Q: What chemical problem does this site on Hcp, a secreted protein of the bacterial type VI secretion system, pose for a binder?

A: The site spans strands and loops where nonpolar side chains lie among acidic and basic ones. A binder has to cover the greasy surface while giving nearby polar groups suitable partners. All structures and outcomes here are computed predictions, with no experimental check.

Q: The target sequence is: MSLNAYLTVKGKKQGNFNGSVLQKGRENTIFVHSYTHDIALPLDANTGLPRGFRVHKPFIITKELDKSSPMFMQALCTNESLPQWNLQCSGPLLNAGIGGVGTEKTIYTIALTNASIVSIREYMSDNQNPTQTAINPREEISFAYQKIQWTWSEGSITASDDWTPPGV

The starting design, an 81-residue minibinder, is: SLELIRIAYRFIFKIEREHKDLNFSLFLPPEEENLMYLWTRVKSDEEKKKAKELLEKLKEEIEKEFKEKGIDKEVKLDIEQ

Each variant is compared with the best design so far, the parent sequence. What happens on mutating the binder's aspartate 78 to tryptophan?

A: The mutation is predicted to be neutral and is not kept. Asp78, on the third strand, forms a salt bridge with the target's Arg51, whereas tryptophan lies against the target's Pro42 and Leu49. The new nonpolar contact may roughly repay the lost charge pair.

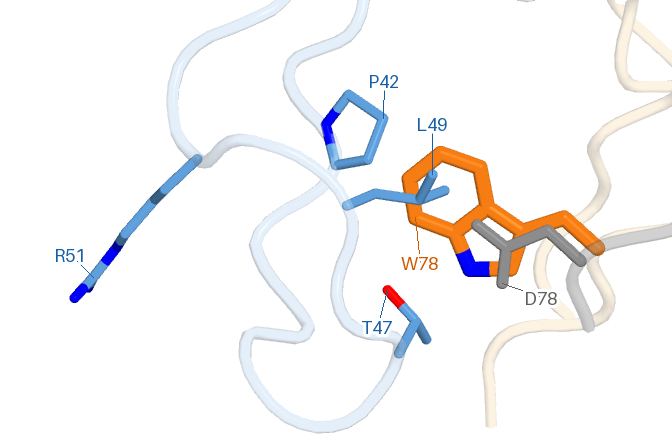
Aspartate 78 to tryptophan, with the old side chain in gray, the new one in orange, and target residues Pro42, Thr47, Leu49 and Arg51 in blue. Dashes in these pictures mark polar contacts in a single prediction; the discussion ignores those that don't recur across predictions.

Q: What about phenylalanine 24 to tyrosine?

A: This variant is a poorer predicted binder, so phenylalanine stays. In the parent sequence, this loop residue hydrogen-bonds through its backbone to the target's Lys57. The variant cannot be placed reliably on the target, and a backbone bond does not explain why an added hydroxyl should matter.

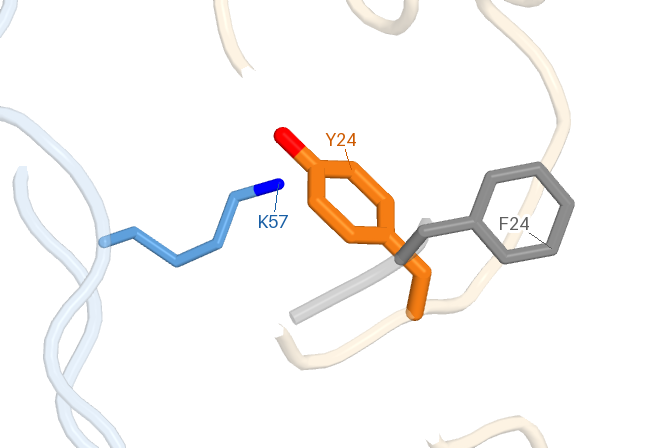
Phenylalanine 24 to tyrosine, overlaid on the parent's pose beside target Lys57.

Q: And leucine 28 to proline?

A: That is a predicted gain, and it enters the parent sequence. Leu28, on the first strand, rests against the target's Pro165, while proline meets Pro166. The binder's first helix also gains contacts: Ile5 with target Pro165, Arg6 with Val118, and Phe13 with Lys57. Meanwhile, binder Tyr9 loses its hydrogen bond to the target's His56 backbone, and binder Ser25 and Trp39 ease away from target Val55. Proline restricts the backbone, which may favor a different seating of the binder.

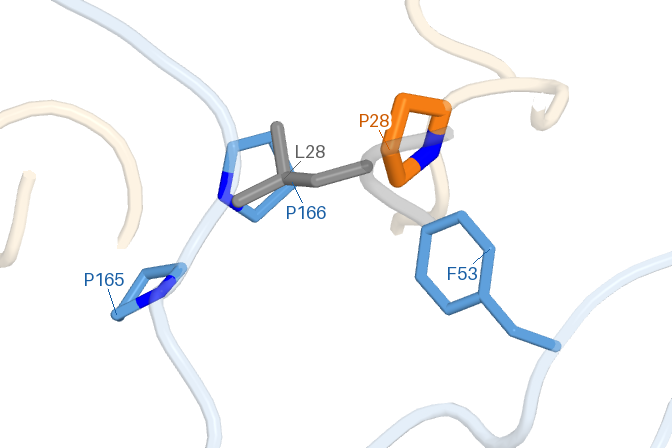
Leucine 28 to proline, with target Phe53, Pro165 and Pro166.

Q: How does a variant fare with tyrosine 9 to glutamine, phenylalanine 13 to methionine and tryptophan 39 to phenylalanine?

A: It is expected to be a far weaker binder and is dropped. On the parent's first helix, Tyr9 and Phe13 both cover the target's Lys57 and Pro58, with Phe13 also reaching Ile60, Val118 and Ser142. Trp39, on the binder's second strand, sits against target Ala40 and Pro42. No dependable bound arrangement emerges for the variant. Removing so much aromatic surface plausibly undermines the interface, though no single mutation can be blamed.

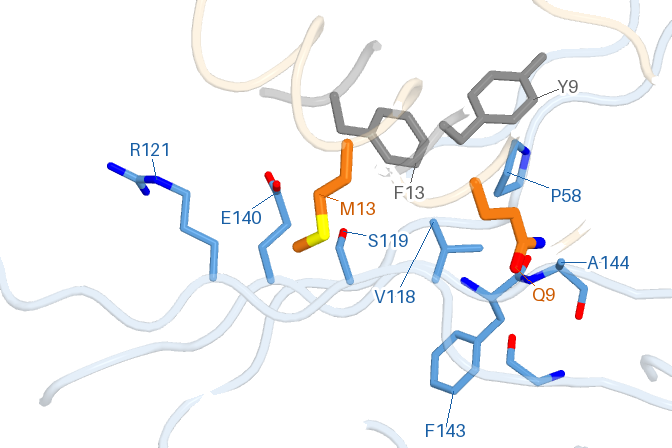
Tyrosine 9 to glutamine and phenylalanine 13 to methionine, overlaid on the parent's pose near target residues including Pro58, Val118 and Ser119.

Q: What does phenylalanine 11 to histidine do?

A: It is predicted to be beneficial and is carried forward. Neither side chain at this first-helix position keeps contact with the target, so the contacts offer no explanation. A more polar residue may simply suit this part of the binder.

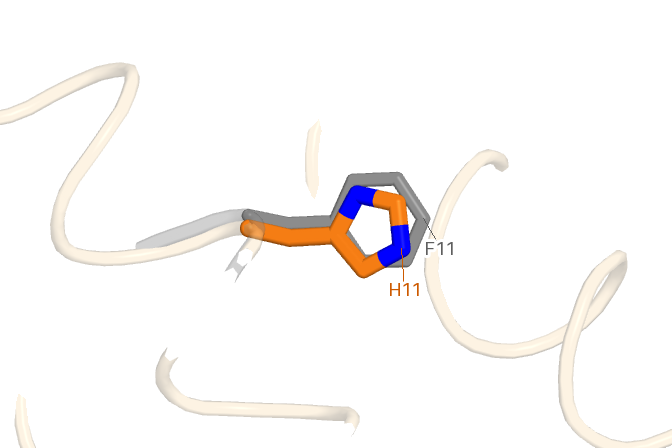
Phenylalanine 11 to histidine, with no target residue near enough to draw.

Q: And lysine 73 to arginine?

A: The result is a predicted loss, and lysine remains. Both residues are positive, and neither engages the target steadily from this binder loop, leaving the cause unclear.

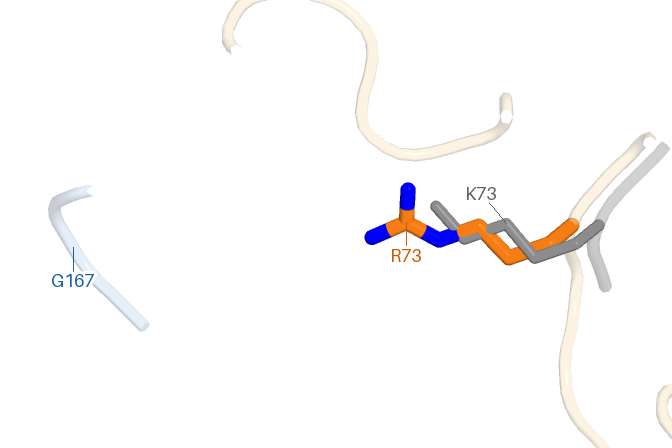
Lysine 73 to arginine, with target Gly167.

Q: What comes of combining leucine 4 to isoleucine, asparagine 23 to aspartate and proline 29 to valine?

A: Together they are predicted to be deleterious, so the parent sequence stands. The binder's loop residue Asn23 hydrogen-bonds to both Asp38 and Lys57 of the target. Aspartate makes a salt bridge with Lys57 but brings negative charge close to Asp38. Binder position 4 only grazes the target's tail either way, position 29 loses a faint touch on target Pro166, and binder Tyr37 gains contact with target Arg51. Repulsion from Asp38 is a reasonable suspect, but this variant does not isolate it.

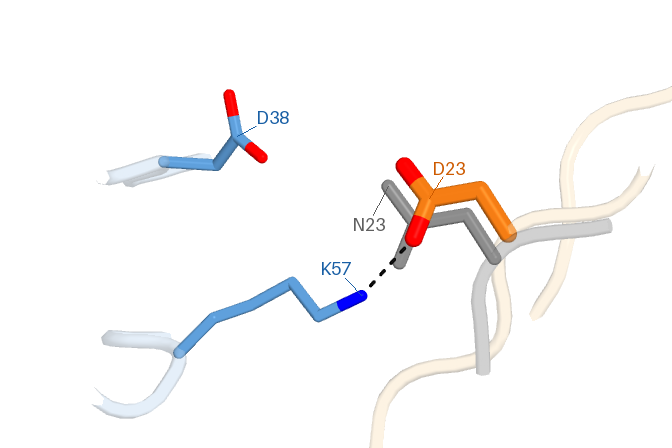
Asparagine 23 to aspartate, with target Asp38 and Lys57.

Q: What about arginine 17 to glutamate?

A: A large predicted loss follows, and arginine is retained. From the first helix, Arg17 hydrogen-bonds to the target's Ser119, pairs with Glu140, and lies against Arg121 despite their shared charge. With glutamate, the binder's placement becomes uncertain. An acid might seem a natural partner for Arg121, but it probably forfeits arginine's interactions and may repel Glu140.

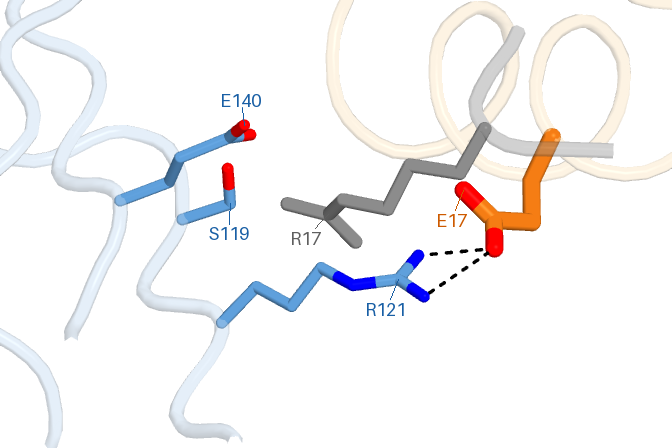
Arginine 17 to glutamate, with target Ser119, Arg121 and Glu140.

Q: How does asparagine 23 to arginine compare?

A: It gives a poorer predicted binder and is set aside. Arginine forms a salt bridge with the target's Asp38 but puts positive charge beside Lys57, mirroring the aspartate case. A neutral amide, able to donate and accept hydrogen bonds, seems better suited to lying between opposite charges.

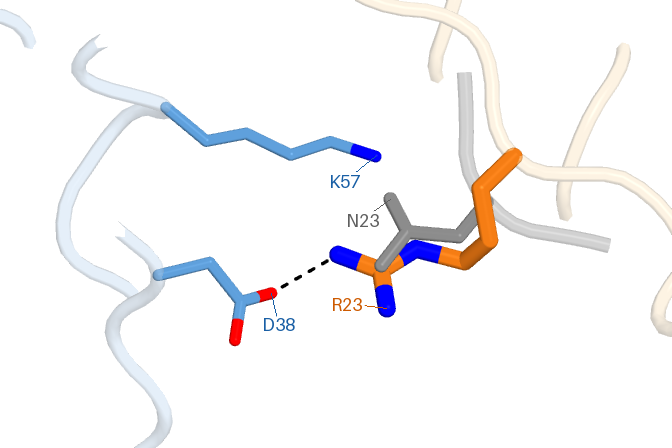
Asparagine 23 to arginine, with target Asp38 and Lys57.

Q: And arginine 17 to glutamine?

A: This variant is expected to be a weaker binder, so Arg17 stays. Glutamine still leans on the target's Arg121 but lacks the hydrogen bond to Ser119 and the salt bridge with Glu140. The predicted loss is smaller than with glutamate, consistent with a position that favors arginine's reach and positive charge.

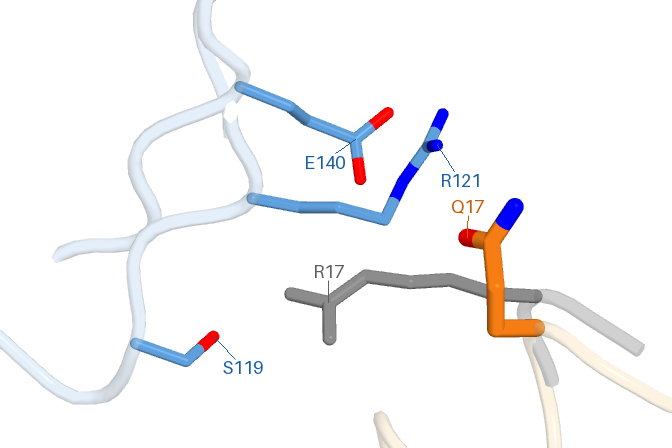
Arginine 17 to glutamine, with target Ser119, Arg121 and Glu140.

Q: What happens with leucine 2 to methionine, phenylalanine 13 to isoleucine and serine 25 to glycine?

A: The variant is a better predicted binder and becomes the parent sequence. At the start of the first helix, Leu2 contacts the target's Ala144, and the longer methionine extends to Tyr145 and Gln146 as well. Ile13 covers a smaller patch than phenylalanine, at target Val118 and Ser119. Position 25, on the first strand, only brushes target Val55 and Lys57 before and after.

Elsewhere, binder Tyr9 regains its bond to the target's His56 backbone and binder Trp39 returns to target Val55, while binder Asn23 loses its bond to target Asp38. The credit cannot be divided, but position 13 evidently need not be aromatic in this setting.

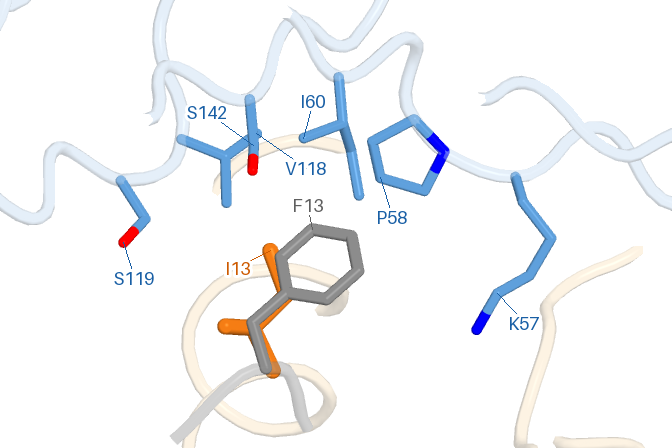
Phenylalanine 13 to isoleucine, with target Lys57, Pro58, Ile60, Val118, Ser119 and Ser142.

Q: What about phenylalanine 27 to tyrosine, proline 29 to valine and glutamate 80 to aspartate?

A: The combination is predicted to be beneficial, and all three are kept. On the first strand, Tyr27 preserves the ring's contacts with target Pro42, Phe53 and Val55 and adds Gly52. On the third strand, Asp80 still touches target Pro42 and hydrogen-bonds to the Leu43 backbone, giving up nonpolar contact with Leu43 while gaining a salt bridge with Arg51. Binder Pro28 also picks up target Phe53.

Position 29 has no lasting target contact before or after. Valine there appears in both a predicted loss and a predicted gain, so its own effect is unknown, and the other two mutations are not separated either.

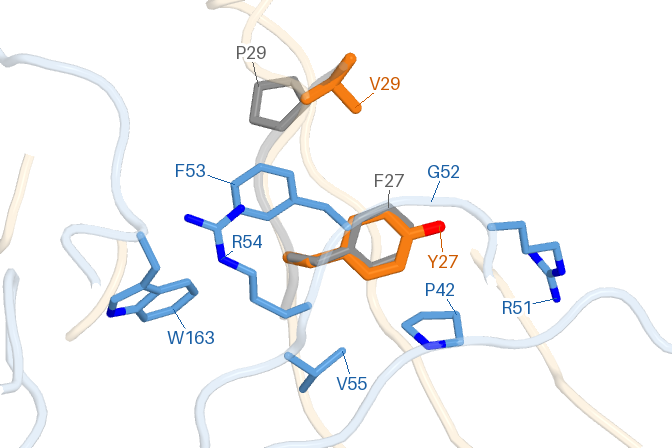
Phenylalanine 27 to tyrosine and proline 29 to valine, with target residues including Pro42, Gly52, Phe53 and Val55.

Q: What does leucine 22 to phenylalanine do?

A: Predicted binding is about the same, and leucine stays. Neither residue in this binder loop holds a contact with the target, so the ring apparently has little to add.

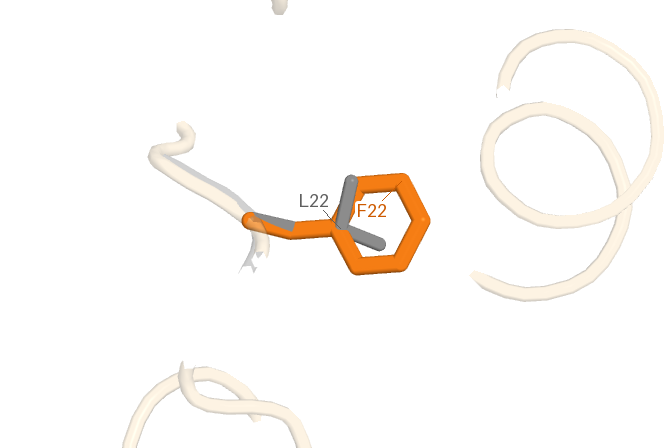
Leucine 22 to phenylalanine, with no target residue close enough to show.

Q: And serine 44 to threonine?

A: This mutation is predicted to be neutral and is not adopted. It adds a methyl group in a binder loop that makes no persistent target contact with either side chain.

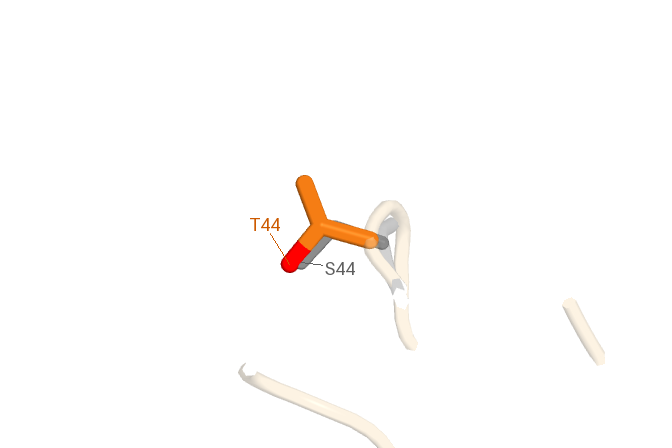
Serine 44 to threonine, with no target residue within drawing range.

Q: How do glutamate 3 to lysine, lysine 14 to alanine and leucine 26 to valine fare together?

A: They bring no clear predicted gain or loss, so the parent sequence is unchanged. Positions 3 and 14, on the first helix, have no steady partner on the target in either form. Leu26, on the first strand, rests on target Trp163, whereas the shorter valine only skims Val55, His56 and Trp163. Binder Tyr27 loses target Gly52, but binder Arg10 and Asp80 gain contact with target Val118 and Leu43, respectively. These shifts may cancel out.

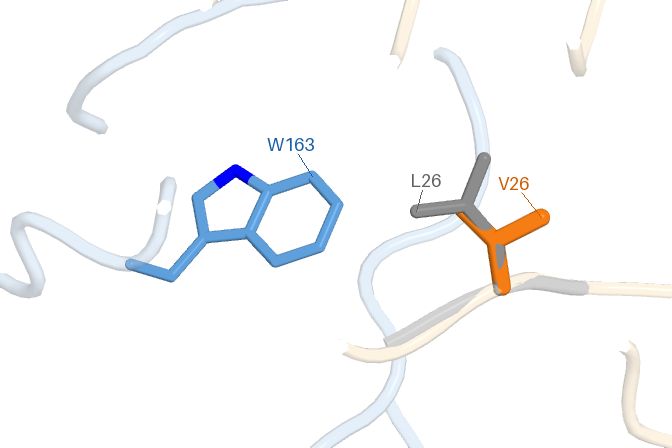
Leucine 26 to valine, with target Trp163.

Q: Which design comes out best overall?

A: It carries Met2, His11, Ile13, Gly25, Tyr27, Pro28, Val29 and Asp80. It is a far better predicted binder than the starting design, and its interface is modelled with confidence.

Its sequence is: SMELIRIAYRHIIKIEREHKDLNFGLYPVPEEENLMYLWTRVKSDEEKKKAKELLEKLKEEIEKEFKEKGIDKEVKLDIDQ

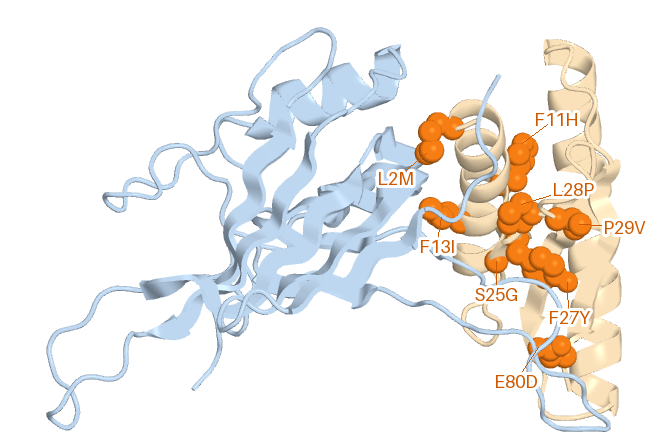
The final complex, with the target in pale blue, the binder in pale orange, and side chains that differ from the start as orange spheres.

Q: What does this target want from a binder?

A: The predictions favor broad nonpolar coverage from the first helix and the strands. On the helix, that means a long nonpolar side chain at position 2 for the target's Ala144 to Gln146, tyrosine at 9 for its Pro58 and the His56 backbone, and a hydrophobic residue such as isoleucine at 13 for its Val118. On the strands, they favor aromatics at 27 and 39 around target Pro42 and Val55, and proline at 28, which joins binder Ile5 and Leu26 against target Trp163. Several of these preferences rest on combined mutations.

Among polar positions, they favor arginine at 17 near target Ser119 and neutral asparagine at 23 beside target Lys57. Binder Glu16 also pairs with that lysine, and aspartates at 78 and 80 pair with target Arg51, although 78 tolerates tryptophan in the starting design. Histidine at 11 and lysine at 73 are preferred for reasons the contacts do not reveal.

The predictions argue against glutamate or glutamine at 17, a charge at 23, tyrosine at 24, and trimming the aromatics at 9, 13 and 39 together. Where opposite charges sit close together on this target, a side chain that attracts one risks repelling the other.